How does a small helical protein hold on to a surface where greasy side chains sit among polar and charged ones? The site here, on a cyclic nucleotide-binding domain-containing protein from Tenacibaculum, offers phenylalanine, isoleucine and leucine beside glutamate, serine and threonine. All structures and changes in binding described below come from computation, and none is measured in a laboratory.

Target sequence: MNNDIRLFIGKFLDLPEEIITVFENLVEYTELPPMSYLAKTGEYSTDFFIVKSGIVRSYYLNNDGKENTRALFIPGYVTGPTSAMMRNIPSELNYQTLTKVTGYRGNFHELIKLTEKHHELALFYVKTLEDAFLKAEKIILDISTLNATERYTALREKIPNIDNILAQKYIASYLNITPVQLSRIRKKMYL

Starting minibinder, 64 residues: GETDDEAREVLKELALSYKAGGDLDEIVRKTKEALKQAKSENLKSIIRQFLALVQFVNAMKEFQ

Predicted starting complex, target first:
Amino acid sequence: MNNDIRLFIGKFLDLPEEIITVFENLVEYTELPPMSYLAKTGEYSTDFFIVKSGIVRSYYLNNDGKENTRALFIPGYVTGPTSAMMRNIPSELNYQTLTKVTGYRGNFHELIKLTEKHHELALFYVKTLEDAFLKAEKIILDISTLNATERYTALREKIPNIDNILAQKYIASYLNITPVQLSRIRKKMYL
Amino acid sequence: GETDDEAREVLKELALSYKAGGDLDEIVRKTKEALKQAKSENLKSIIRQFLALVQFVNAMKEFQ
């Protein structure tokens, strides 16, 4: 395992080398093909995943079978079935790769056991929870205050080449608009 | 539709009030009202997420 985990940890907290090694031993390098699942609705899976490359989405199906994309997880993000990890219930969402994805997979319950033995790892976990909350808060506030064009612009700033990476339907789903509406937005921006 | 346009504008005003440090009890009340007005499941989902956020933050203030 090269510097990937040290760099990831360093975004949140400076940890002693011994503790970095403990975390490195917890996680395993993983490669996933496009359109594969980290977790499906109804599955009991408590693995978290640190994204190194590619894009993962979380989504659920409405009563009429339409997909509703909740979030996109890009390099440097952590994803995984929150309901299973924290509440010990089956996953409420699907977690699916939209591209080839590389990163590091670990078991949440084993992390919690290690935090009981290593205070510094508990502090690191708290920092990742703070980051996750602020990201979720921002998503909620953006969709509550910004129009579709503004949300699309913000998405392109975060992922500049997203139009070449993801099919229009996934982008539209994330933006809470139809593909026709997205097409109109794209056309207007090029004119 | 048009009913959803009105509920979306109310949600935007409430979200801006939240960001500005507005009265959380009032925001919760008005957000629940907006949820009743919304028709599409997509908009209801957005309003529920905002409501959950504000309710969580409001509940945390009760412990301070």
């Amino acid at each position: 395992m090269n510097n990937d985990i040290r760099l990831f940890i360093g975004k949140f907290l400076d940890l002693p080398e011994e503790i970095i090694t403990v975390f490195e031993n917890l996680v395993e390098y993983t490669e996933l093909p496009p359109m594969s699942y980290l977790a499906k609705t109804g599955e009991y899976s408590t693995d978290f995943f640190i994204v190194k490359s590619g894009i993962v989405r979380s989504y659920y199906l409405n009563n009429d079978g339409k997909e509703n994309t909740r979030a996109l997880f890009i390099p440097g993000y952590v994803t995984g079935p929150t309901s299973a990890m924290m509440r010990n219930i089956p996953s409420e969402l699907n977690y699916q790769t939209l591209t080839k994805v590389t990163g590091y997979r670990g078991n949440f319950h084993e992390l919690i056991k290690l935090t009981e033995k290593h205070h510094e790892l508990a502090l690191f976990y708290v920092k990742t929870l703070e980051d996750a909350f602020l990201k979720a808060e921002k998503i909620i506030l953006d969709i509550s205050t910004l129009n579709a064009t503004e949300r699309y612009t913000a998405l392109r700033e975060k992922i500049p080449n997203i139009d070449n990476i993801l099919a229009q339907k996934y982008i539209a789903s994330y933006l809470n608009i139809t593909p026709v509406q997205l097409s109109r937005i794209r056309k207007k921006m090029y004119l | 539709g048009e009913t959803d346009d009105e509920a979306r504008e109310v949600l935007k005003e409430l979200a801006l009030s939240y960001k500005a440090g507005g009265d959380l009890d009032e925001i919760v009340r008005k957000t629940k009202e907006a949820l009743k007005q919304a028709k599409s499941e997509n908009l209801k989902s957005i309003i529920r997420q905002f409501l959950a956020l504000v309710q969580f933050v409001n509940a945390m203030k009760e412990f301070q």

Each step mutates the best design so far, beginning with this one.

What happens with A15->N in the binder's first helix and N42->T in its third? The pair is predicted to diminish binding sharply. A15 rests against target S144, while N42 only grazes target N68 and N176. The variant cannot be placed reliably. Asparagine may crowd a spot suited to alanine, but neither mutation is tested alone.

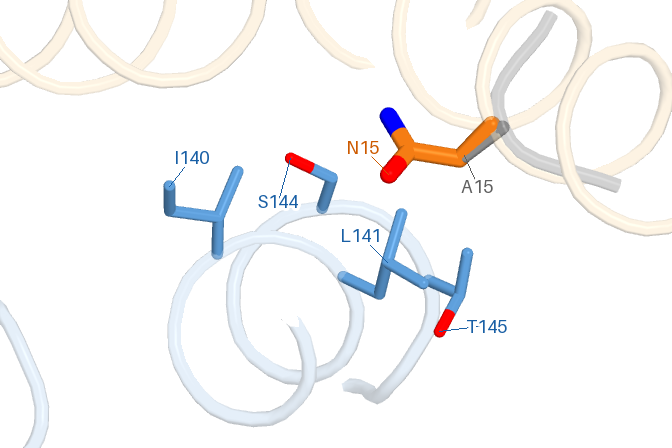
A15->N, with the old side chain in gray, the new one in orange, and target I140, L141, S144 and T145 in blue. Throughout, dashed lines are the polar contacts of just the one model drawn; the discussion ignores those that don't recur across predictions.

How does Q49->I, in the third helix, fare? It is predicted to diminish binding. Glutamine lies against target I140, so a hydrocarbon might seem a natural partner, yet the binding geometry becomes uncertain. Isoleucine branches next to the backbone and may fit awkwardly here.

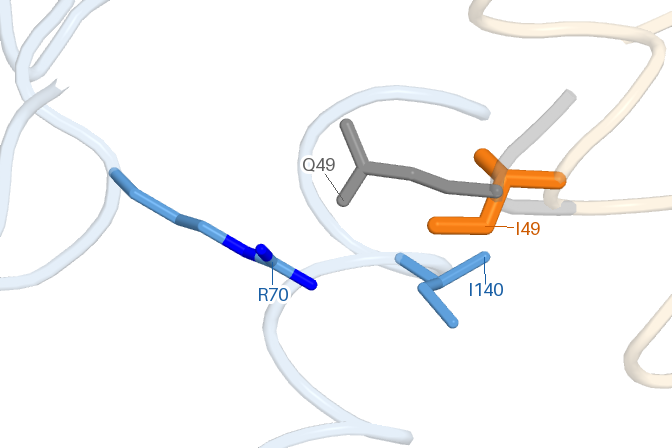
Q49->I beside target R70 and I140.

What if K12->N in the first helix accompanies F56->S in the third? Predicted binding diminishes. K12 leans on target T145 and F56 on target F133, and no dependable arrangement emerges after the change. Both replacements offer less nonpolar surface, so either could be responsible.

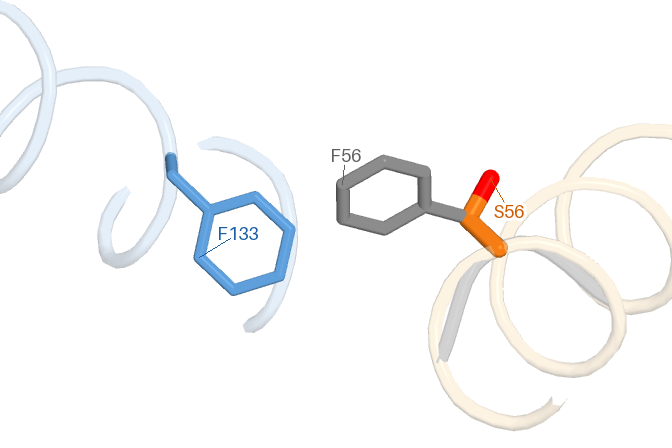
F56->S near target F133, with the variant laid onto the earlier design's pose.

And K12->H on its own? This too is predicted to diminish binding. The binder's placement becomes doubtful, perhaps because a short, rigid ring cannot lie along target T145 as lysine's flexible chain does.

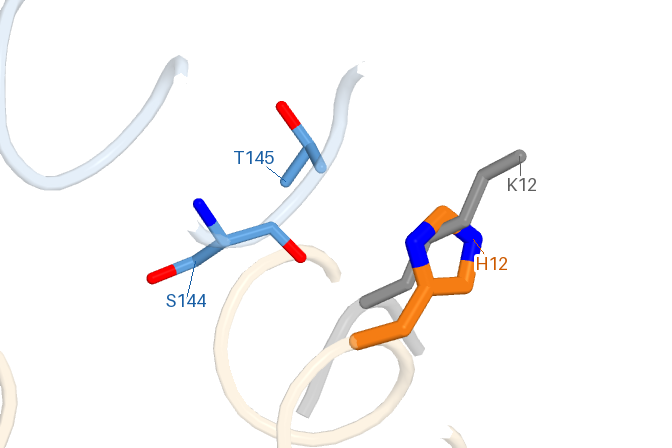
K12->H with target S144 and T145.

What comes of L11->Y with K19->R, both in the first helix? Together they are predicted to diminish binding greatly. L11 meets target S144 and K19 meets target L141, whereas the variant's contacts cannot be trusted. Added bulk is a plausible cause at either position.

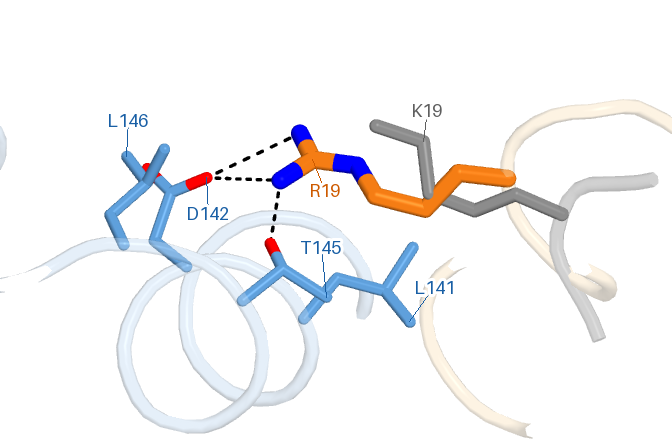
K19->R among target L141, D142, T145 and L146.

Does F50->L, in the third helix, make a difference? Predicted binding is essentially unchanged. Phenylalanine covers target I140 and L141, while leucine reaches only I140, suggesting that a smaller hydrophobic residue suffices. The starting sequence remains the best design so far.

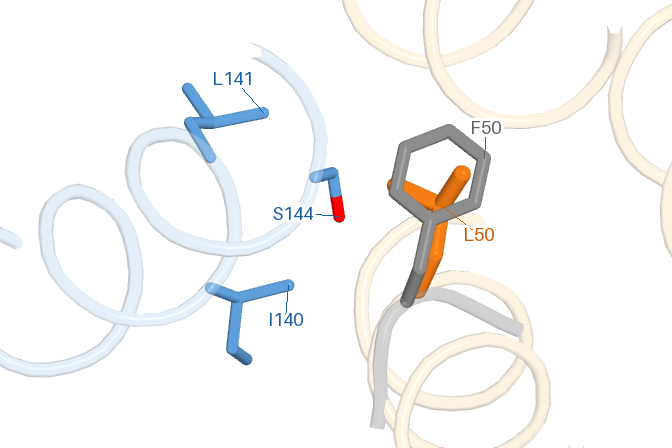
F50->L facing target I140, L141 and S144.

What about L53->Y, one turn along? The mutation is predicted to diminish binding. L53 nestles among target F133, E137, I140 and L141, and with tyrosine the complex is poorly defined. Its hydroxyl may be hard to accommodate in this largely nonpolar patch.

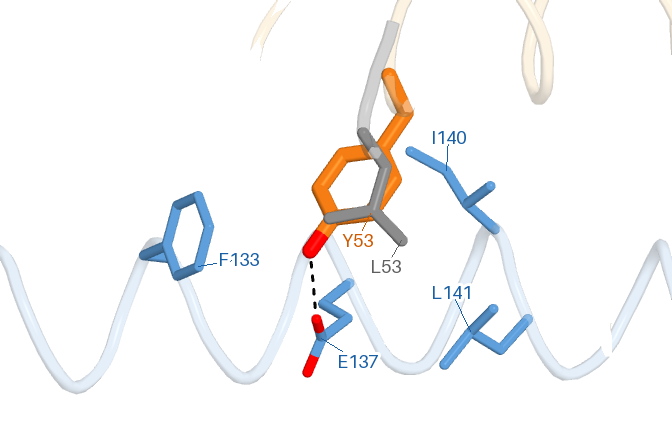
L53->Y with target F133, E137, I140 and L141.

Where does S45->D, earlier in that helix, lead? It is predicted to boost binding and is carried forward. Serine's hydrogen bond to target Y60 gives way to aspartate packing against that residue, and binder E41 gains a hydrogen bond to target N63. The benefit may therefore come from a small adjustment beside the target's loop.

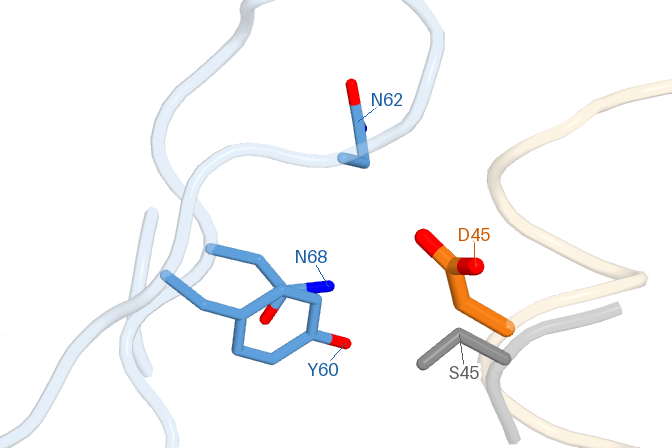
S45->D near target Y60, N62 and N68.

With D45 in place, what does E6->Q do in the first helix? Predicted binding holds about level, and the mutation is not kept. Neither side chain touches the target consistently. Binder R8 comes near target R151, bringing two positive charges together without an evident net cost.

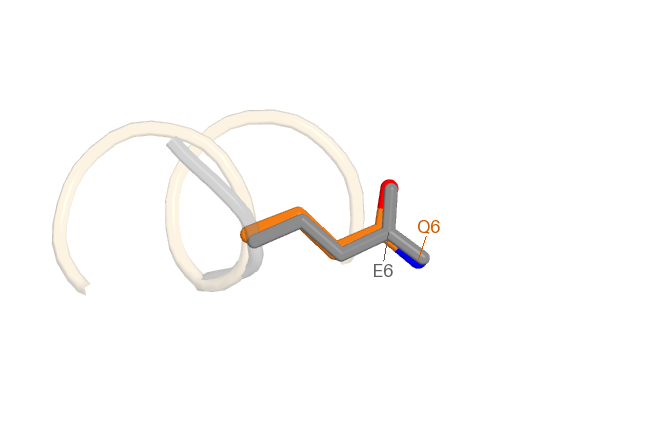
E6->Q, with no target residue close enough to draw.

How do L11->N and Q49->N, one on each contacting helix, behave together? They are predicted to boost binding, and both join D45 in the best design so far. Where leucine simply rests on target S144, N11 forms a hydrogen bond, a sensible pairing of amide and serine. Q49, by now hydrogen-bonded to target Y60 and lying against I140, becomes an asparagine that only brushes target R70 and I140. This step alone cannot divide the credit.

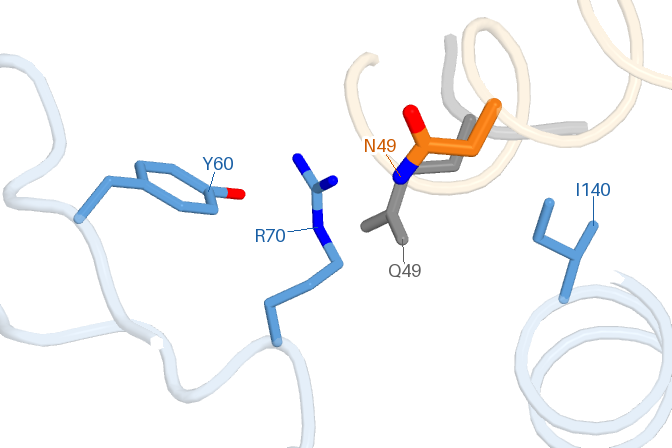
Q49->N beside target Y60, R70 and I140.

What follows from L16->T with Y18->E in the first helix? Predicted binding diminishes steeply. L16 sits against target T145, while Y18 hydrogen-bonds to target E137 and covers L141. The variant has no convincing placement. Glutamate could repel E137, and threonine offers less hydrophobic surface than leucine, but their effects are not separated.

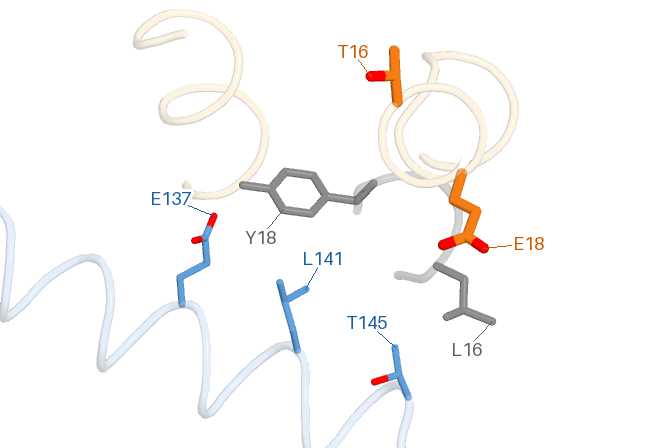
Y18->E and L16->T with target E137, L141 and T145, the variant laid onto the earlier design's pose.

Back in the third helix, how does L53->W compare? It leaves predicted binding much the same, so leucine stays. Tryptophan retains target F133, E137 and I140 and trades L141 for A136, while binder Y18 adds packing against E137. Size alone thus seems unlikely to explain the tyrosine result.

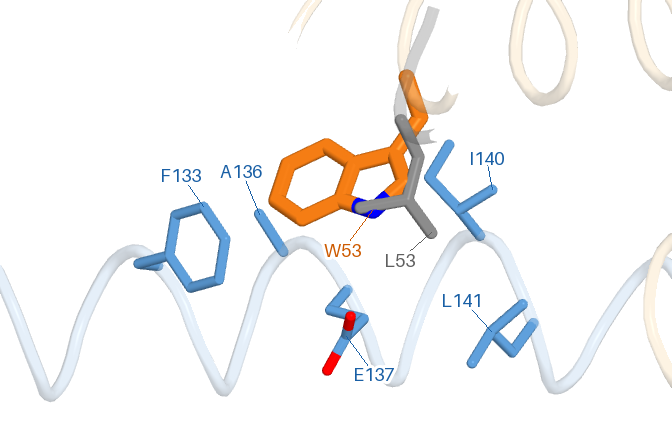
L53->W among target F133, A136, E137, I140 and L141.

What is the effect of E2->M, in the loop at the binder's amino terminus? It is predicted to boost binding and enters the best design so far. A negative charge is removed, but neither residue makes lasting contact with the target, so the contacts do not explain the gain.

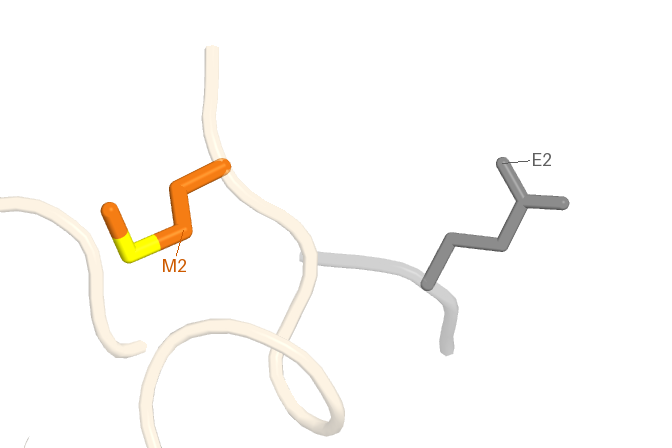
E2->M, with the old binder laid onto the new pose and no target residue close enough to draw.

What if N49->Q now restores the third helix's original glutamine? This is predicted to diminish binding markedly, and N49 is retained. Asparagine only skims target I140, whereas the longer glutamine presses against it, so more contact need not help. Taken with the isoleucine result, this suggests a preference for a short polar side chain.

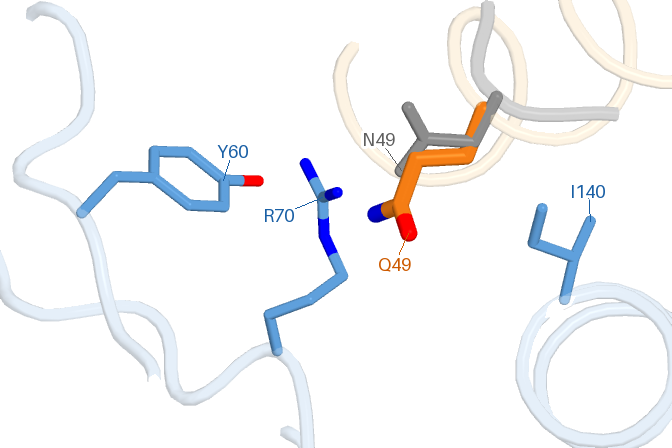
N49->Q with target Y60, R70 and I140.

How does E62->K, near the end of the third helix, turn out? The charge reversal is predicted to diminish binding and is set aside. Neither residue engages the target steadily, which leaves the loss unexplained by contacts.

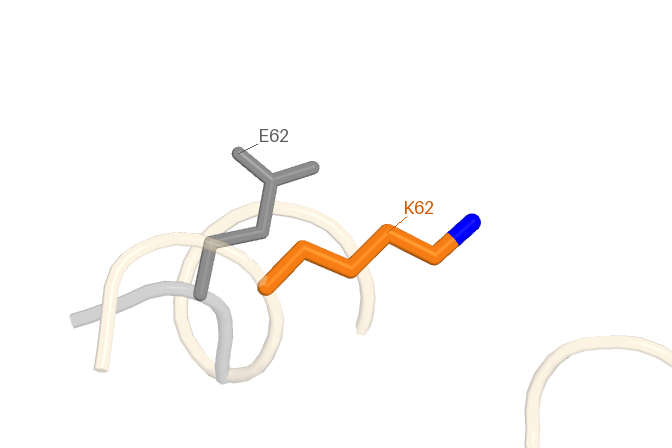
E62->K, with no target residue near enough to show.

The best design overall carries E2->M, L11->N, S45->D and Q49->N, which together are predicted to boost binding greatly over the start.

Its sequence: GMTDDEAREVNKELALSYKAGGDLDEIVRKTKEALKQAKSENLKDIIRNFLALVQFVNAMKEFQ

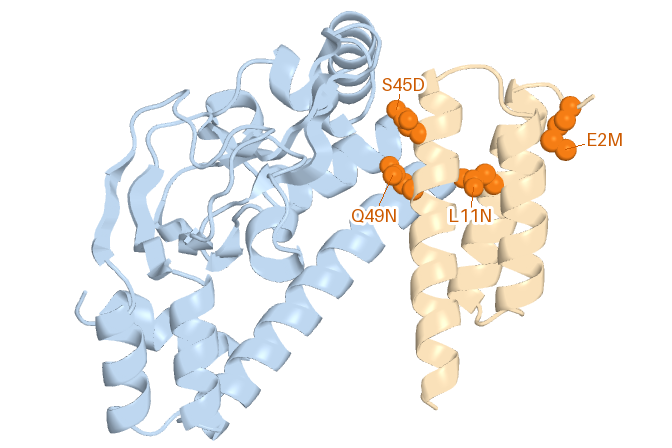
The whole final complex, with the target in pale blue, the binder in pale orange and side chains that differ from the start as orange spheres.

What, then, does this target want? The predictions favor a hydrophobic face on the binder's third helix: I46 on target I143, F50 on I140 and L141, F56 on F133, and L53 among F133, E137, I140 and L141. Leucine is tolerated at position 50 and tryptophan at 53. From the first helix, K12 and L16 rest on target T145, and Y18 and K19 on L141.

Around this core, the favored design makes hydrogen bonds from N11 to target S144, Y18 to E137, N42 to N176 and D45 to Y60. It keeps a short amide at 49 and, for reasons the contacts do not reveal, methionine at 2 and glutamate at 62. The predictions disfavor isoleucine or glutamine at 49, tyrosine at 53, histidine at 12 and lysine at 62. With less certainty, since these mutations come in pairs, they also argue against added bulk at 11, 15 or 19, threonine at 16 or 42, and losing the aromatic rings at 18 and 56.